# Interface chemistry of a minibinder against a PAS domain-containing protein

The target is a PAS domain-containing protein from Planococcaceae, possibly represented here by a single domain.

Target sequence: MEKIGFFIQNFMEVLMDQAAIVAPDGTILYTNPEWDLYHLNQVETAPLFTGENIFDLKTSTEVEQLSEGLTNLKQRTTDEVKIRIDAAHQLVARRCLLDSDKEGFVLFNREITAYAN

Its site combines a hydrophobic helix face (F7, I8, F11, M12, V14), the following loop (L15, M16, D17) and neighbouring strands, where C96, L97, V106 and F108 lie alongside R94 and R110.

The starting binder has 64 residues: SAEAARAFRDRMEELVDEYLPREPASTIDFAKALIRGISDEHAERNLPKLRVLLEQVREAQRRQ

Modelled complex:
């Protein structure tokens, strides 16, 4: 991603949270080290790396919730969307500007407290 | 605590505004979206990492 800005790339690199940048069509444009490390250790899920599409989640319910959530972010009816993807994790999404006139999304893969499950 | 985490995120946004006045508005907005998405658990530890990065950017800008 040679055009999103050097500062953003470096911030993503040092960020402790698992993060990915996603285009409006669901294409994963960039993933940070924490995101990559987590997903490299997943045996049974589709790989969610750069070039893949975030809508390749396995269930139609997850796809519908993600699609609705991203539409709400684009329409500015909400600033943050949380989508439960399994017992241990949720995706948290926010709108961002990829450049002066192109919007996208930043997604965080966030752990849910294991003790409650 | 959630209040402490909010304070750390608020401080990070203040640093972005202070350190990056010459960056495009889209970069500043993007940085704030990242900050606002940081988990409460990681907010405190992400602040010094952001500060170091911002100092490096400011230093580079001053030498131009």
């Amino acid at each position: 991603m040679e055009k999103i800005g050097f500062f953003i790339q470096n911030f993503m690199e040092v960020l402790m949270d698992q993060a990915a940048i996603v285009a409006p069509d669901g294409t994963i444009l960039y993933t940070n080290p924490e995101w990559d490390l987590y997903h490299l250790n997943q045996v049974e899920t589709a790989p969610l790396f750069t070039g893949e599409n975030i809508f390749d989640l396995k269930t139609s319910t997850e796809v519908e919730q993600l699609s609705e959530g991203l539409t709400n972010l684009k329409q500015r009816t909400t600033d943050e969307v949380k989508i439960r993807i399994d017992a241990a994790h949720q995706l948290v999404a926010r709108r961002c500007l990829l450049d002066s006139d192109k919007e996208g999304f930043v997604l965080f893969n966030r752990e849910i407290t294991a003790y409650a499950n | 605590s959630a209040e402490a985490a909010r304070a750390f995120r608020d401080r990070m946004e203040e640093l972005v505004d202070e350190y990056l006045p010459r960056e495009p508005a889209s970069t500043i907005d993007f940085a704030k979206a990242l900050i606002r998405g940081i988990s409460d658990e990681h907010a405190e530890r992400n602040l010094p990492k952001l500060r170091v990065l911002l100092e490096q950017v400011r230093e580079a800008q001053r030498r131009q």

It engages the site mainly through its second and third helices. All structures are model-generated and all outcomes are predicted from them, not measured. Each design applies replacements to the working design, the best so far, and is compared with it.

## The target loop and the hydrophobic centre

H42N, in the binder's third helix, outperforms the starting design in silico and is carried forward. Asparagine stays against target M16 and D17 but lacks histidine's hydrogen bond to D17 in this model, so the contacts do not explain the gain.

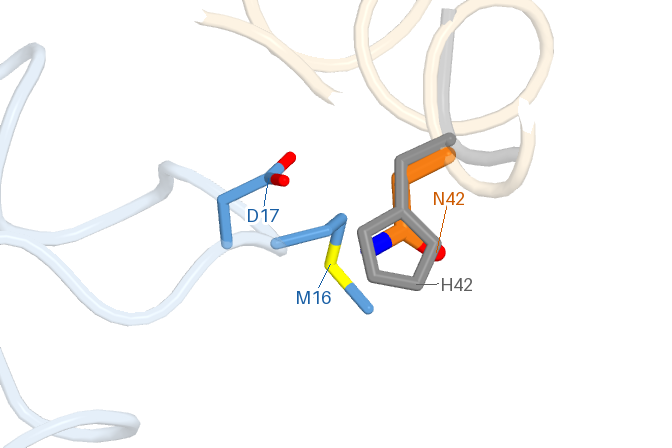
H42N beside target M16 and D17, with the old side chain gray, the new one orange and target residues blue. Dashes in these pictures mark polar contacts in a single prediction; the description keeps to bonds found in a majority of the models.

F30M+L53Y underperforms in silico. In the second helix, methionine retains phenylalanine's contacts with target I8, I21, C96 and L98 but loses I4. In the third, tyrosine adds a hydrogen bond to the target F7 backbone. Neither replacement can be blamed individually.

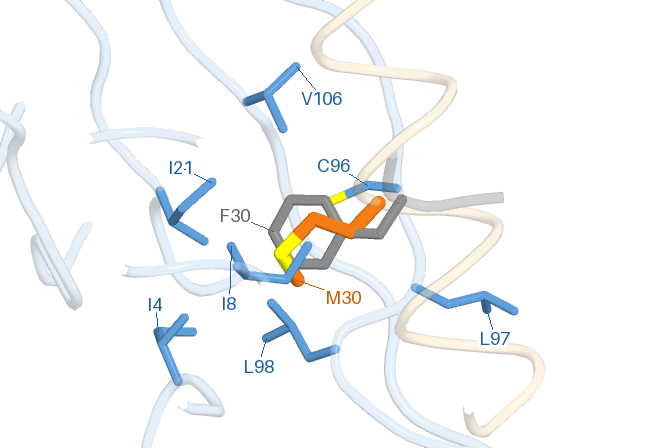
F30M among target I4, I8, I21, C96, L97, L98 and V106.

F30I+L54M also underperforms. Isoleucine reaches only target I8 and C96, while binder position 54 still meets target F7. Reduced packing at position 30, with no new bond from that residue, may contribute.

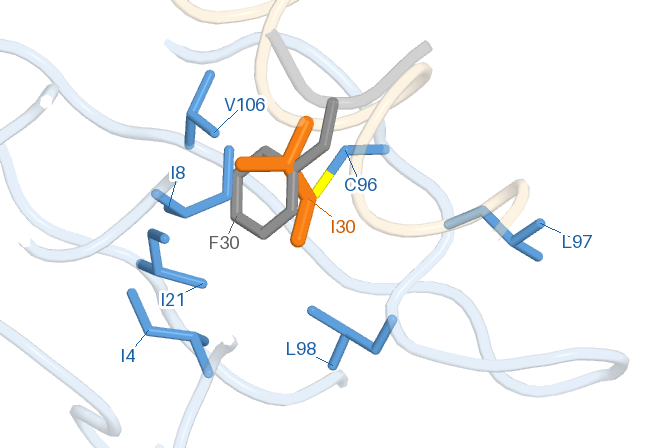
F30I among target I4, I8, I21, C96, L97, L98 and V106.

G37D underperforms by a wide margin. The glycine, at the end of the second helix, hydrogen-bonds through its backbone to target R110. With aspartate the binder cannot be placed reliably, so a lack of room for a side chain is only a conjecture.

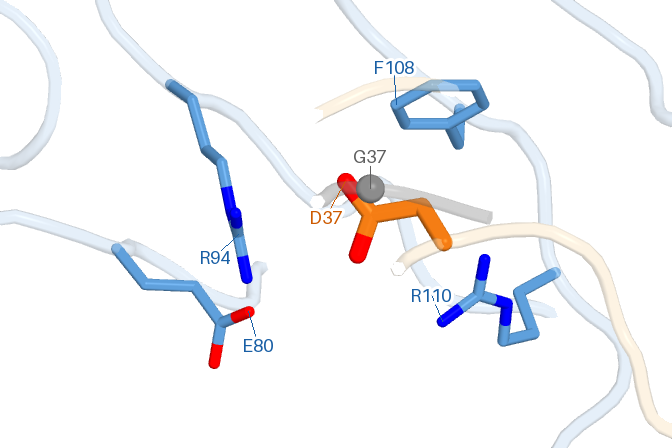
G37D near target E80, R94, F108 and R110.

With L34F, the binder greatly underperforms in silico. This second-helix leucine sits against target I8, F11, M12 and V106. Phenylalanine gives up I8 and adds L15, A19 and F108, while binder F30 loses target I4 and L98. The larger ring may disturb its neighbours' fit.

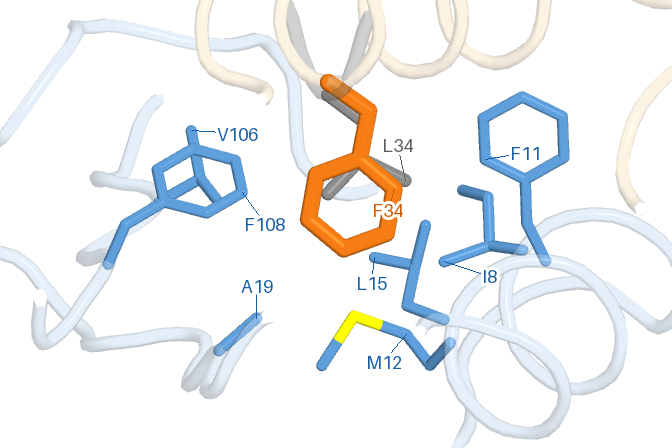
L34F among target I8, F11, M12, L15, A19, V106 and F108.

L20Y, in a binder loop, markedly underperforms too. Either residue touches target F7, but binder T27 trades target F7 and I8 for I4, suggesting that the added bulk unsettles nearby packing.

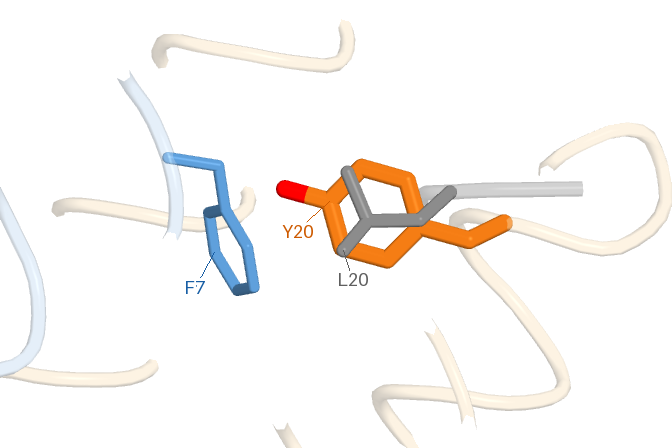
L20Y beside target F7.

## Backbone groups of the loop and strand

N46Q+K49H, in the third helix, outperforms the working design in silico, and both replacements join H42N. Asparagine hydrogen-bonds to target D17 and the M16 backbone, whereas the longer glutamine bonds to the backbones of V14 and M16 and rests on L15. Histidine preserves lysine's contacts with target V14 and M16, and binder N42 gains a bond to target D17. Glutamine's reach is a plausible cause, although its effect is not isolated.

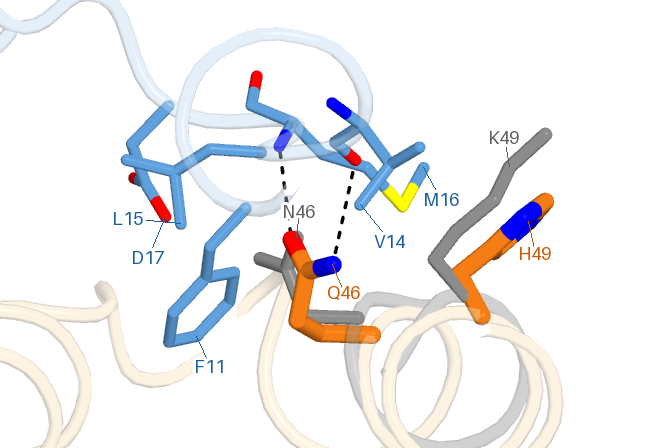
N46Q+K49H beside target F11, V14, L15, M16 and D17.

Q46K underperforms severely, and no dependable model of the complex emerges. Lysine is charged and cannot both donate and accept hydrogen bonds as an amide does, so it probably cannot reproduce glutamine's pairing with the target backbone.

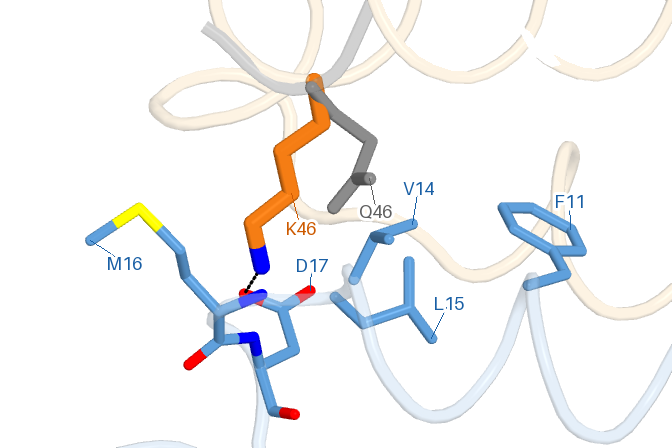
Q46K near target F11, V14, L15, M16 and D17.

F30Q outperforms in silico and enters the working design. Like isoleucine, glutamine keeps only target I8 and C96 of the ring's partners, but it also hydrogen-bonds to the L97 backbone. Binder S26 meanwhile gains a bond to target D99. These polar contacts may repay the lost packing in a way that methionine and isoleucine do not.

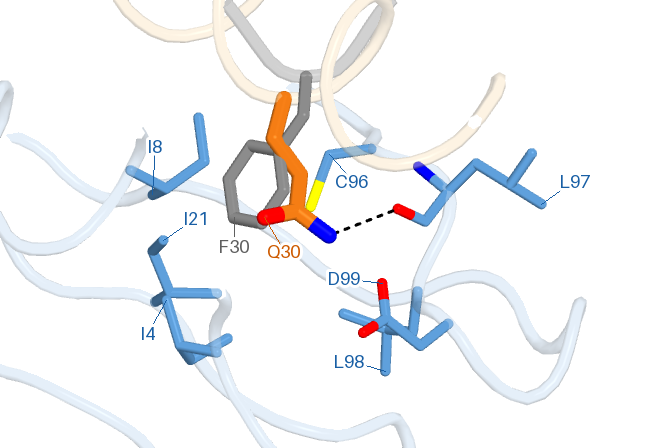
F30Q among target I4, I8, I21, C96, L97, L98 and D99.

Next door, D29Y underperforms heavily. Aspartate lies against target L97 and bonds to its backbone, whereas tyrosine finds no lasting partner and the binder shifts. The aspartate may help hold the second helix in register with the strand.

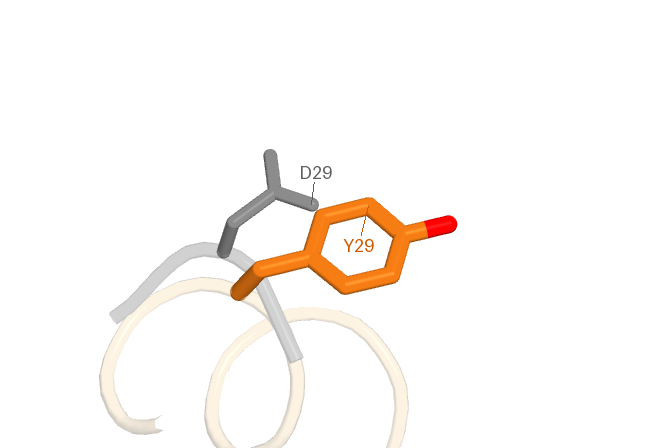
D29Y, with the old binder laid onto the new pose and no target residue close enough to draw.

## The strand surface and the target helix

A33K+V57Y performs about as well as the working design and is not adopted. Lysine keeps alanine's contact with target V106, reaches R94 and bonds to the R95 backbone. Tyrosine, like valine, meets target F7. Losses elsewhere, including binder H49's contact with target V14, may offset the additions.

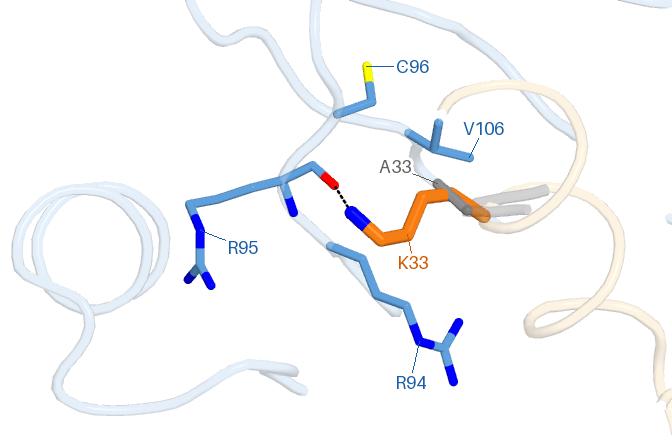
A33K beside target R94, R95, C96 and V106.

I35L+L50Y substantially underperforms in silico. Both positions remain on target F11, and tyrosine adds a bond to its backbone and a contact with V14. Binder L34, however, loses target F108. Crowding around F11 is possible, but either replacement could be responsible.

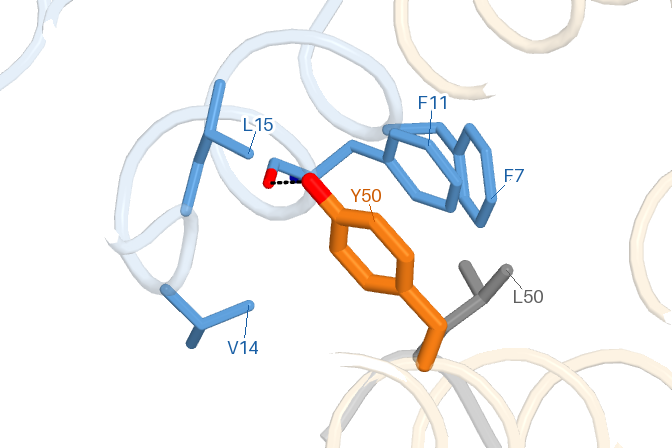
L50Y beside target F7, F11, V14 and L15.

## Around target D17

A25E+N42H underperforms by a large margin. Glutamate turns a marginal contact with target L97 into a fuller one. Histidine keeps asparagine's contacts, but binder Q46 loses both bonds to the target backbone. Histidine may therefore disturb the third helix's fit, consistent with the first design, though a cost from A25E cannot be excluded.

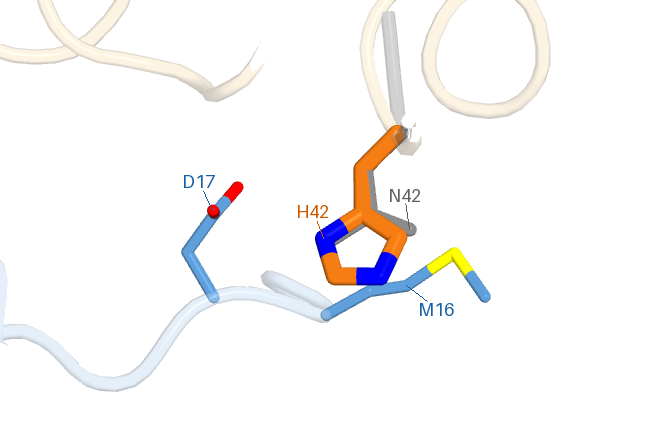
N42H beside target M16 and D17.

N42S likewise greatly underperforms in silico. The short serine leaves target M16 and scarcely reaches D17. Binder S39 loses its side-chain bond to target D17, and binder Q46 its bond to target V14. Asparagine appears to have a suitable length for this network.

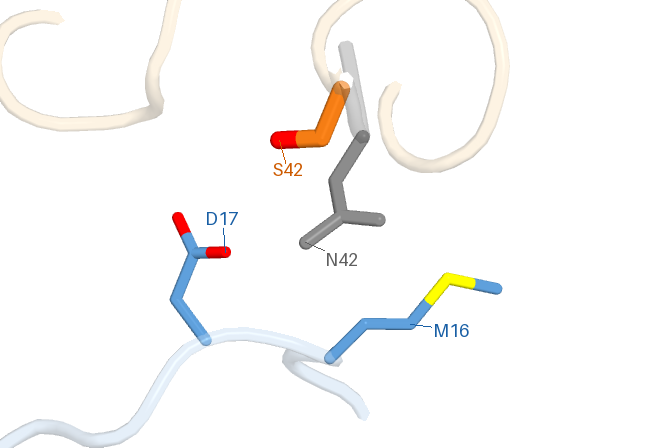
N42S beside target M16 and D17.

I38Y, in the loop between the binding helices, underperforms. Isoleucine rests on target L15, whereas tyrosine meets D17 and F108, and binder N42 no longer packs against D17. Giving up the aliphatic contact may account for the decline.

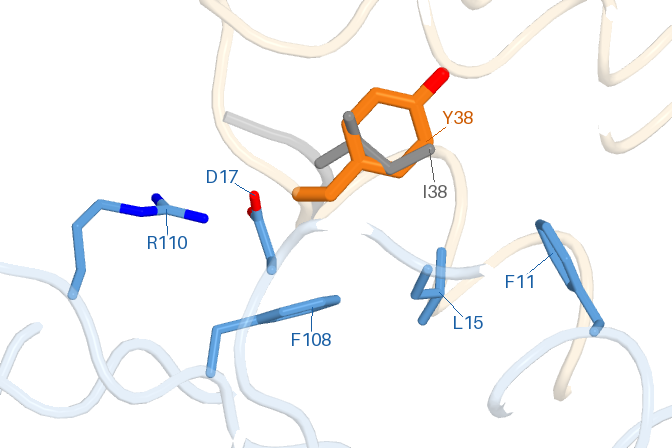
I38Y among target F11, L15, D17, F108 and R110.

## Along the two binding helices

R36K+H49Y roughly matches the working design in silico and is set aside. Lysine still touches target R94, without arginine's close approach of like charges, and tyrosine covers target V14 and M16 as histidine does. Easing the apparent repulsion brings no net benefit in this pair.

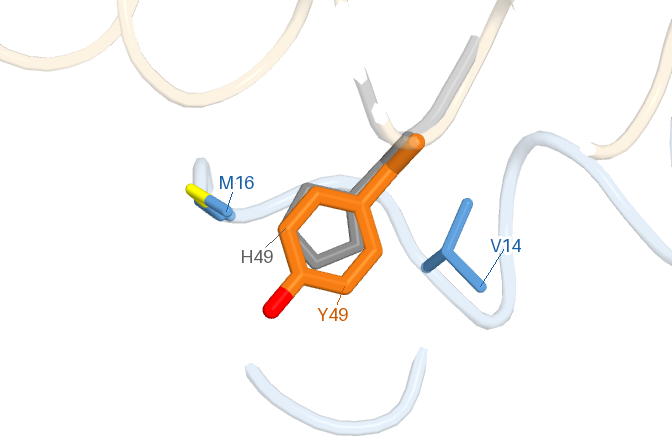
H49Y beside target V14 and M16.

V57F also performs on a par, so valine stays. The ring meets the same target residue, F7, suggesting that this end of the third helix tolerates bulk without rewarding it.

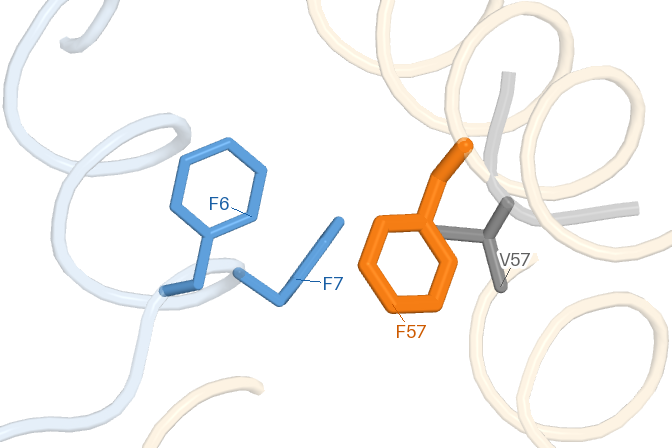
V57F beside target F6 and F7.

Q46D underperforms sharply in silico. The shorter aspartate keeps the bond to the target M16 backbone but loses the V14 bond and the F11 contact. It also brings a negative charge close to target D17, which probably compounds the loss.

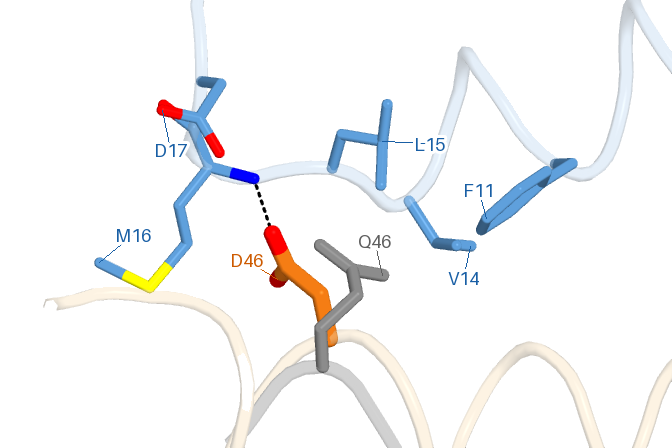
Q46D near target F11, V14, L15, M16 and D17.

## The interface as a whole

The best design carries F30Q+H42N+N46Q+K49H. It far outperforms the starting binder in silico, and its interface is predicted with confidence.

Final sequence: SAEAARAFRDRMEELVDEYLPREPASTIDQAKALIRGISDENAERQLPHLRVLLEQVREAQRRQ

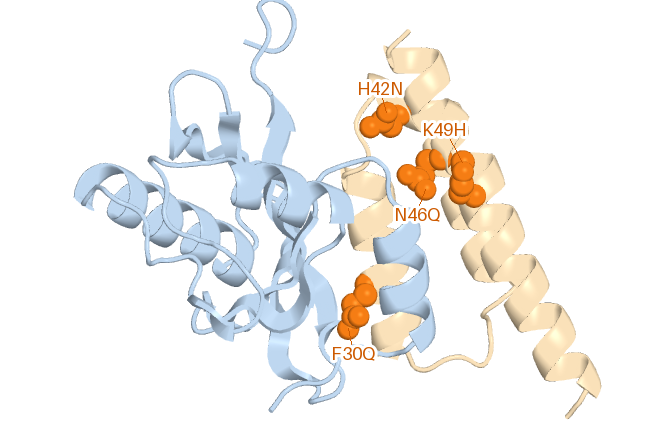
The final complex, with the target pale blue, the binder pale orange and side chains that differ from the start as orange spheres.

The predictions favor a hydrophobic centre flanked by well-placed hydrogen bonds. Binder L20, L34, I35, I38 and L50 cover target F7, F11, M12 and L15 with aliphatic side chains. Aromatic replacements are disfavored at 20, 34 and 38, and possibly at 50, which changes only in a pair. Positions 49 and 57 appear more tolerant.

At the target strand, the models prefer binder D29 and Q30, both bonded to the backbone of target L97. At the target loop, they prefer neutral amides of suitable length: asparagine at 42, joining binder S39 on target D17, and glutamine at 46, reaching the backbones of target V14 and M16. For predicted affinity, a binder does best to keep glycine at 37 and to avoid tyrosine at 29, histidine or serine at 42, and either charge at 46.